Client: How does a nanobody grip a patch of the sulfur oxidation protein SoxY from Methylocystaceae, where acidic side chains and small polar groups mingle with hydrophobic ones?

Target: MTAVSRRSALGIGAGALALVTVKPAAAQFVRKDGAATLEAIRAFTGGKEAAPGKIVMDIPPLVENGNSAPLKLDVPGLGDGVFVRRIGVFNEKNPLPETVTLHLGPRTAPRVQTRIRLADSQTITAIAELSDGTFHSATADVIVTLAACVEG

Starting nanobody: QVQLQESGGGLVQPGGSLRLSCAASGRIISKYNMGWFRQAPGKGREFVASIRVRLDRTDYTDSVKGRFTISRDNAKNTMYLQMNNLKPEDTATYYCARARQTGISFYASDYDHWGQGTQVTVSS

Predicted complex (target, then binder):
């Protein structure tokens, strides 16, 4: 698809057709509140509290391009016999609250580097489930200058 | 050392209003996400409201939406909780708190500095 249309494309002649067609479908809807995020977190933890600490999240506090924000996760310093079982990353404003879910095993290093999409300025939450059944969290507020989708 | 001091609690009739204040030592109200929690006898601390400084956003637990308003005055290094249309179930000790990180969750464990609390009693 073209870039996008604006709404409506407005009917500027044929030359205008090269213009500006409708791309609002960039599916760029931004969720209005965090209710779905809280439900996703609750489902991930089975209703248990995720205590802050143990997991470290590195994401820039200011992201100029929301289509591709770097994200690093680490869970350092675990004691013998304890490993990371899962890591979930949750967002407030993207169309779906679950950004990433990772399943790890006892011999998997708990370090992740990836890129994520941010539809708007929001808080990002990372939650690690440890093999001892406990949950641990890190959060970060991220300001996004150019929200995901660059339609023009 | 960061210290937080709540004030403004008291006894009020149902339907009444109170405004709580949280005065901070040091310049933290403009730098850290902040929250209000409450604790009724025999219960744990319950999230009430928060303000996220960088995002300039507020959050409320469902039972207080539309009745309570969190705000701040950076010049006075003070956070407020305006409580309107108070109900008996709002009776609790109210605490202000500073978040550990720039993000926030609704759990008390996400906060690393707490005030001593101020009592709010709503009785008919």
């Amino acid at each position: 698809m073209t870039a996008v249309s604006r709404r409506s494309a407005l009917g500027i002649g044929a030359g205008a057709l090269a213009l500006v067609t409708v791309k609002p479908a960039a599916a760029q809807f931004v969720r209005k509140d965090g209710a779905a995020t809280l439900e996703a977190i609750r489902a991930f933890t089975g209703g248990k509290e995720a205590a802050p600490g143990k997991i470290v999240m590195d994401i820039p506090p200011l992201v100029e391009n929301g289509n591709s924000a770097p994200l690093k996760l680490d869970v350092p310093g675990l004691g013998d016999g304890v490993f990371v079982r899962r890591i979930g990353v949750f967002n407030e404003k993207n169309p779906l609250p679950e950004t990433v879910t990772l399943h790890l095993g006892p011999r998997t290093a708990p370090r992740v580097q990836t890129r994520i999409r941010l539809a708007d300025s929001q808080t990002i939450t990372a939650i690690a489930e440890l093999s001892d059944g406990t949950f641990h969290s890190a959060t970060a507020d991220v300001i996004v200058t150019l929200a995901a989708c660059v339609e023009g | 050392q960061v210290q937080l001091q709540e004030s403004g609690g008291g006894l009020v009739q149902p339907g009444g209003s109170l405004r709580l204040s949280c005065a901070a030592s040091g310049r933290i109200i403009s730098k850290y996400n902040m929250g209000w929690f409450r604790q009724a006898p025999g219960k744990g601390r319950e999230f009430v409201a928060s303000i996220r400084v960088r995002l300039d956003r507020t959050d409320y637990t469902d039972s207080v939406k539309g009745r309570f308003t969190i705000s701040r005055d950076n010049a006075k290094n003070t956070m407020y909780l305006q409580m309107n249309n108070l109900k008996p179930e709002d009776t609790a000790t109210y605490y202000c708190a500073r978040a550990r990180q720039t993000g926030i969750s609704f759990y008390a464990s996400d906060y690393d500095h707490w005030g001593q609390g101020t009592q709010v009693t709503v009785s008919s």

Consultant: It has to cover the greasy parts while finding partners for polar groups that lose their water. All structures and binding effects here are computed, not measured. Numbering runs sequentially along each chain, without an antibody scheme.

Client: What does the first round's swap, R57Y in the nanobody's CDR2, do?

Consultant: Predicted binding is weaker. R57 hydrogen-bonds to the backbone of target S121, despite lying near the target's like-charged K93. The tyrosine variant cannot be placed reliably, so loss of that bond is only a possible cause.

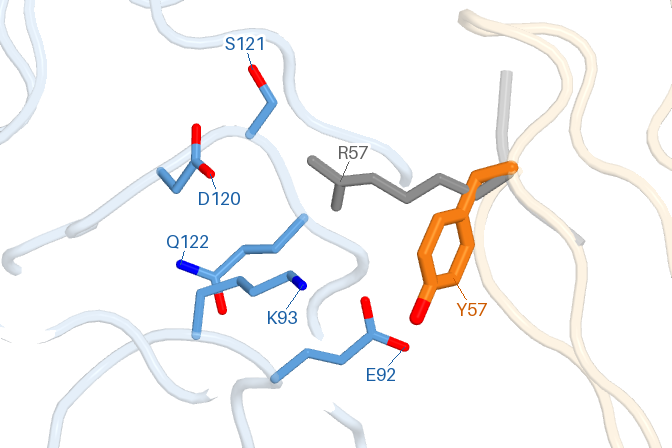
R57Y overlaid on the earlier pose near target K93 and S121, with the old side chain gray, the new one orange and target residues blue. Each close-up shows one of several predicted models, with close polar atoms joined by dashes; the description keeps to bonds found in a majority of the models.

Client: And S109Y, in CDR3?

Consultant: Predicted binding is about level. Serine's hydrogen bond to target E49 gives way to tyrosine packing against E49, A50 and P52, while binder T102 and Y107 each lose a contact. These changes may cancel out. The starting design remains the running best.

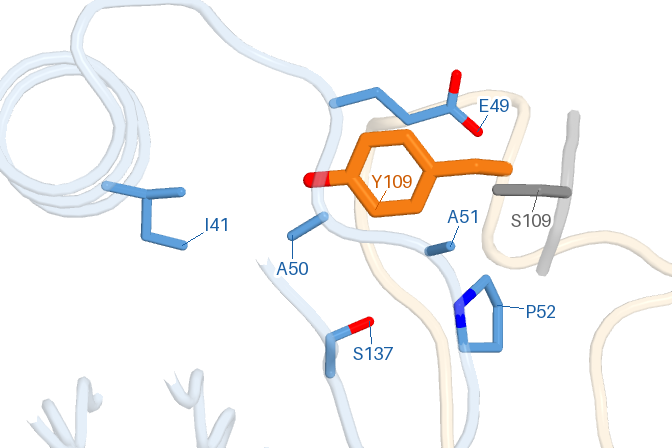
S109Y beside target E49, A50 and P52.

Client: What about G103L with Y107F?

Consultant: That CDR3 pair brings a predicted loss. G103 grazes the target around T123 and T139, and Y107 rests against target E49. Leucine may crowd the strands, or tyrosine's hydroxyl may matter, but no dependable pose emerges and neither swap is isolated.

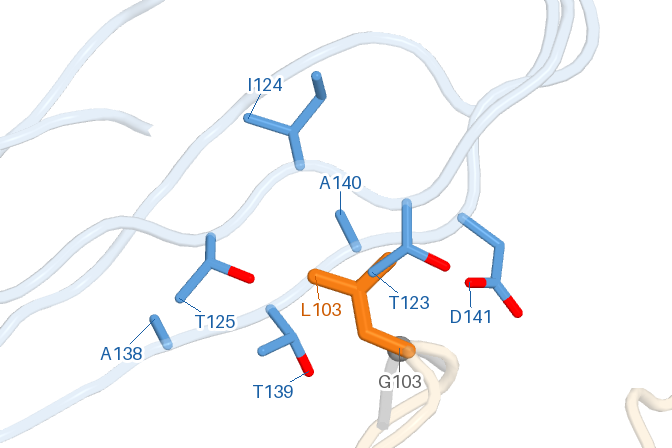
G103L overlaid on the earlier pose near target T123, T139 and D141.

Client: How does L55T fare?

Consultant: It weakens predicted binding. In CDR2, L55 lies against target S121, Q122 and D141. The variant's placement is uncertain, but shorter, more polar threonine plausibly covers their carbon atoms less well.

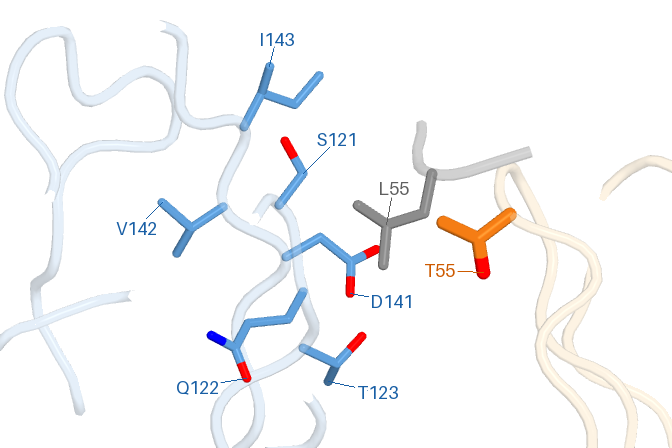
L55T near target S121, Q122 and D141.

Client: And Q101E together with D110N?

Consultant: A large predicted gain makes this the running best. In CDR3, Q101 packs against target A138, whereas E101 has no lasting partner; position 110 only brushes target P52 either way. Nearby, binder I104 gains packing on target T125 and S137, and binder T102 moves its hydrogen bond from the backbone of target D141 to that of T139. The loop seems to settle differently, though neither swap can take sole credit.

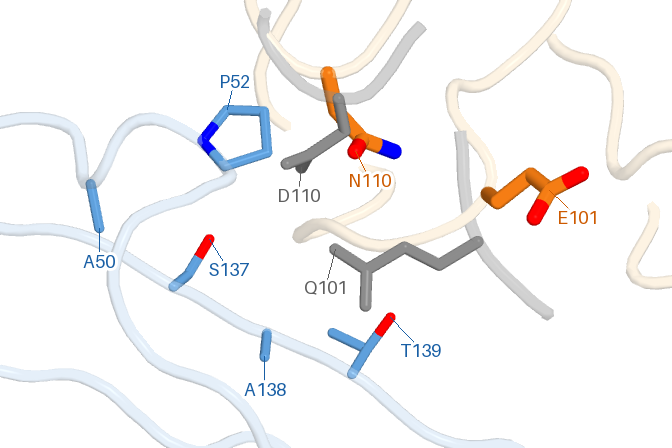
Q101E and D110N with target P52, S137 and A138.

Client: What happens with R54K on that background?

Consultant: Predicted binding weakens. In CDR2, R54 hydrogen-bonds to the backbones of target P61 and D141 and packs against both, plus I143. Lysine keeps only the D141 packing. The charge is unchanged, which suggests that arginine's branched hydrogen-bond donor is what counts.

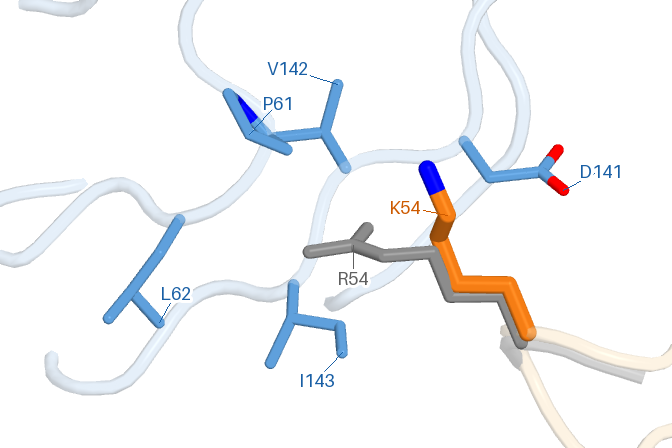
R54K near target P61, D141 and I143.

Client: What about reversing a charge with R57E?

Consultant: There is little predicted change, and the swap is not kept. R57 here forms a salt bridge with target D120 and a bond to the S121 backbone, but sits near K93. Glutamate bridges to K93 instead, but sits near target E92. Either charge apparently meets both attraction and repulsion.

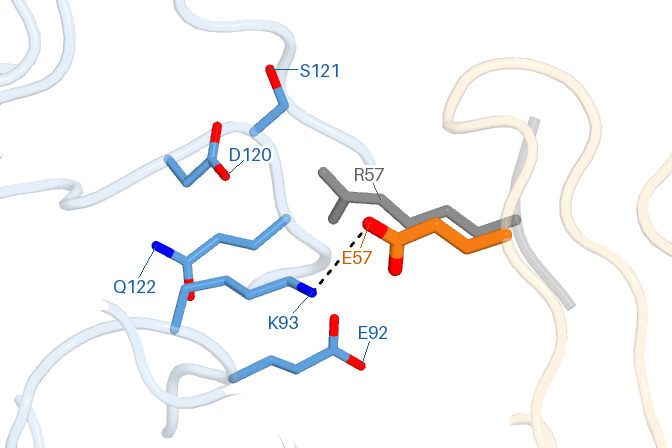
R57E among target E92, K93, D120 and S121.

Client: And T102G?

Consultant: Predicted binding is stronger, giving a new running best. Threonine's bond to the target T139 backbone is replaced by one from glycine's own backbone to target S137. Binder N110 gains a bond to the target A50 backbone, although binder L55 loses its contact with S121 and binder G103 its bond to T139. Removing the side chain may let CDR3 bend into a better fit.

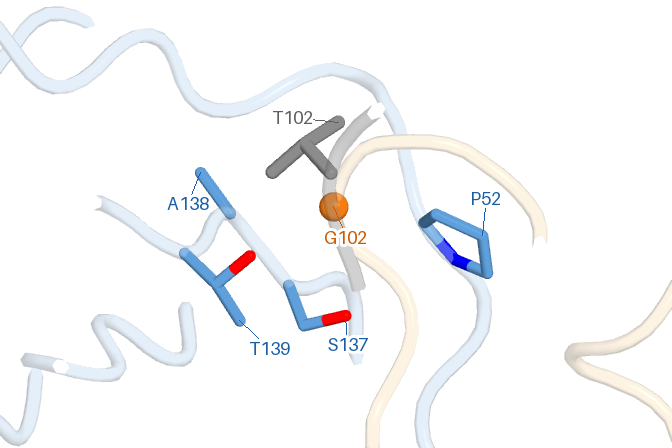
T102G beside target S137, A138 and T139.

Client: How about G102A with Y107V?

Consultant: The predicted loss is large. Beforehand, G102 bonds to target S137 and Y107 leans on target E49; afterwards, there is no trustworthy pose. An added methyl might hinder the loop, and valine lacks the ring's reach, but their shares are unknown.

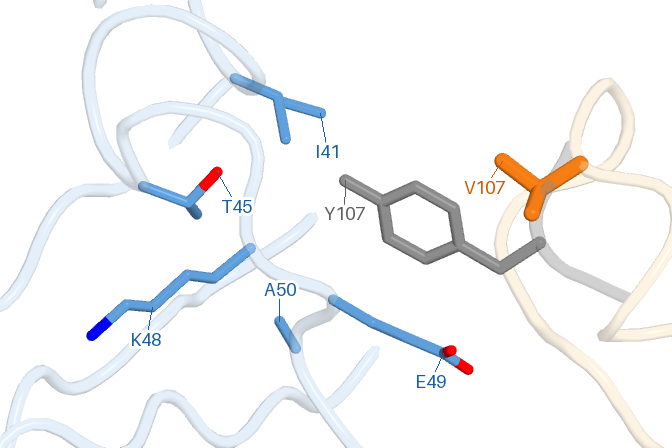
Y107V near target K48, E49 and A50.

Client: What does R54K do alongside N110D?

Consultant: Predicted binding is much weaker, with no clear docking. In the running best, R54 touches target D141, while N110 bonds to the target A50 backbone and packs against P52. Aspartate cannot donate a hydrogen bond as the amide can. That may compound the loss seen with R54K alone, though the background differs.

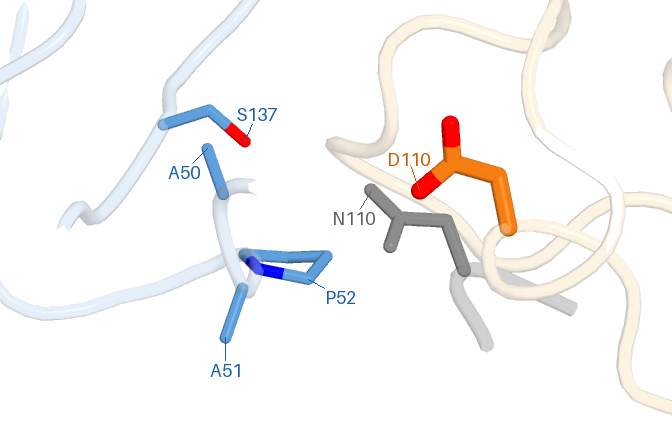
N110D beside target A50 and P52.

Client: And S105K?

Consultant: This is a predicted gain, and it joins the running best. S105 in CDR3 has no persistent target contact, whereas lysine reaches target E92 to form a salt bridge. Binder R54 also regains its bond to the target D141 backbone. A long, positive side chain seems to put an idle position to use.

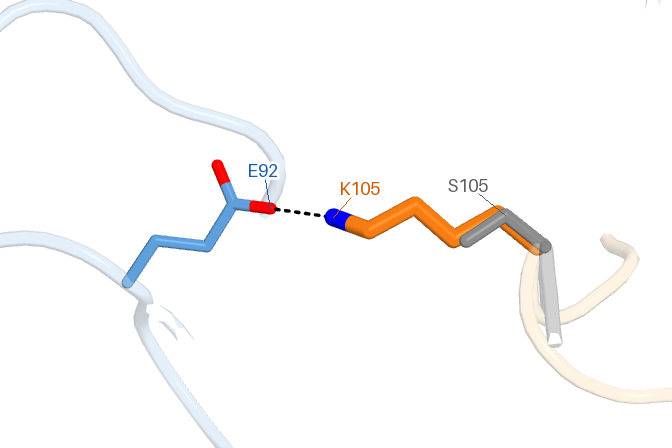
S105K with target E92.

Client: What comes of L55N plus G103E?

Consultant: A large predicted loss. L55 covers target Q122, T123 and D141, while G103 skims target P52, S137 and T139. The variant has no reliable placement. Poorer packing by asparagine, or a bulky charge beside the strand, could be responsible.

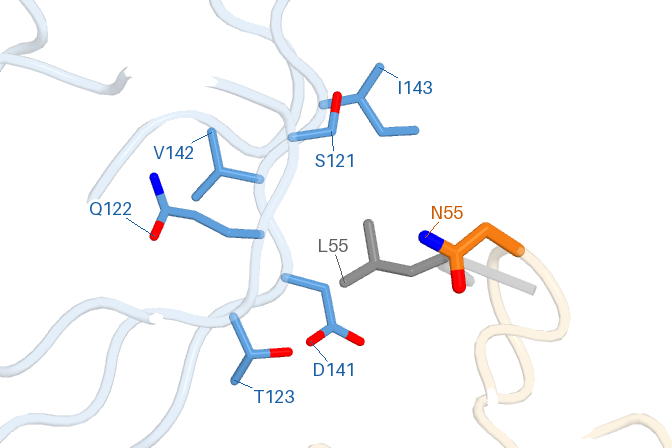
L55N overlaid on the earlier pose near target Q122, T123 and D141.

Client: And R54Y with I104R?

Consultant: Predicted binding falls sharply. R54 bonds to the target P61 and D141 backbones, and I104 nestles against target I41, T125, I127 and S137. Tyrosine cannot reproduce arginine's donors, and arginine would put a charge on a partly hydrophobic patch. Both explanations are inferences, since the new contacts are unresolved.

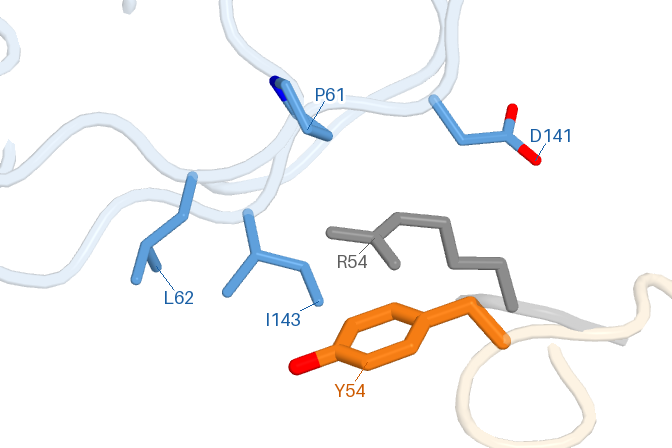
R54Y overlaid on the earlier pose near target P61 and D141.

Client: What does G102S do?

Consultant: It gives a predicted loss. The bond to target S137 is exchanged for one to the T139 backbone, as threonine makes. Binder N33, L55 and R57 gain contacts, but R54 loses its packing on target D141 and N110 its bond to target A50. Even a small side chain may push the loop toward its earlier arrangement.

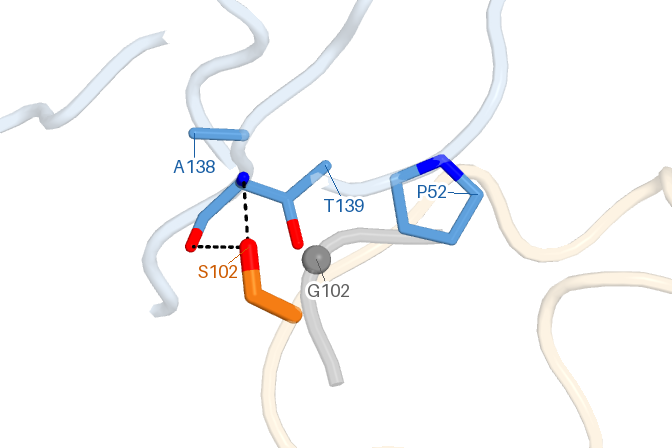
G102S near target P52, A138 and T139.

Client: And G102D?

Consultant: Predicted binding is weaker. Aspartate rests against target A138 in place of glycine's bond to S137, which again suggests that this position does best without a side chain.

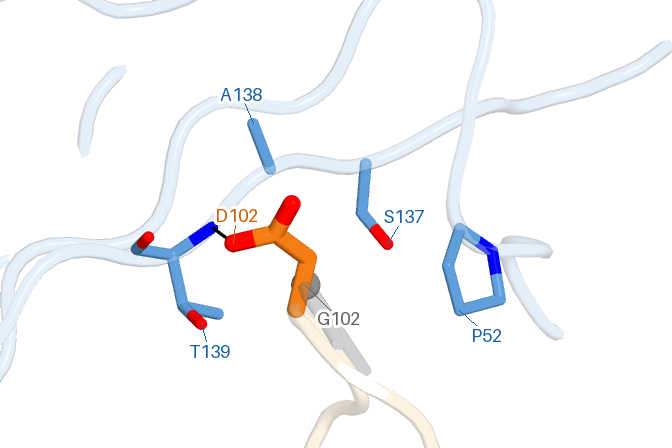
G102D beside target S137 and A138.

Client: Which design is best overall?

Consultant: The one carrying Q101E, T102G, S105K and D110N. Its predicted binding is far stronger than the start's, and its interface is modelled with confidence.

Final nanobody: QVQLQESGGGLVQPGGSLRLSCAASGRIISKYNMGWFRQAPGKGREFVASIRVRLDRTDYTDSVKGRFTISRDNAKNTMYLQMNNLKPEDTATYYCARAREGGIKFYASNYDHWGQGTQVTVSS

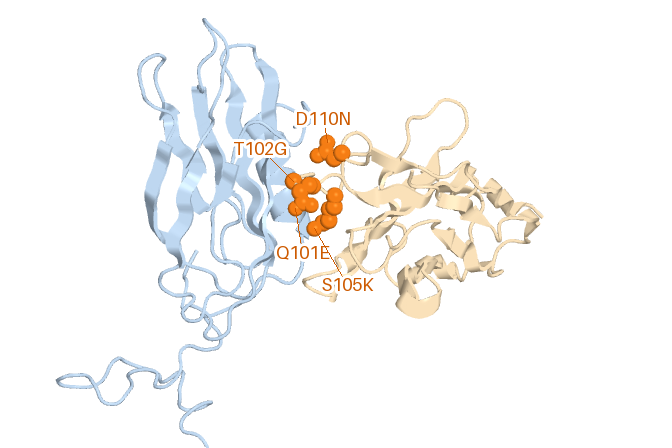
The final complex, with the target pale blue, the binder pale orange and side chains that differ from the start as orange spheres.

Client: So what does this target want from a binder?

Consultant: In CDR2, the predictions favor arginine at 54 for bonding to the target backbone and leucine at 55 for packing. Position 57 accepts either arginine or glutamate. In CDR3, they favor glycine at 102 beside target S137 and lysine at 105, which joins binder R52 in pairing with target E92.

Support for E101, an amide at 110, glycine at 103, hydrophobic I104 and aromatic Y107 comes from paired swaps, so it is less certain. Binder R100 and F106 add packing on target P52 and L38, but like R52 they are untested.

The predictions argue against side chains at 102, lysine at 54, threonine at 55 and tyrosine at 57, and more tentatively against bulk at 103 or charge at 104 and 110.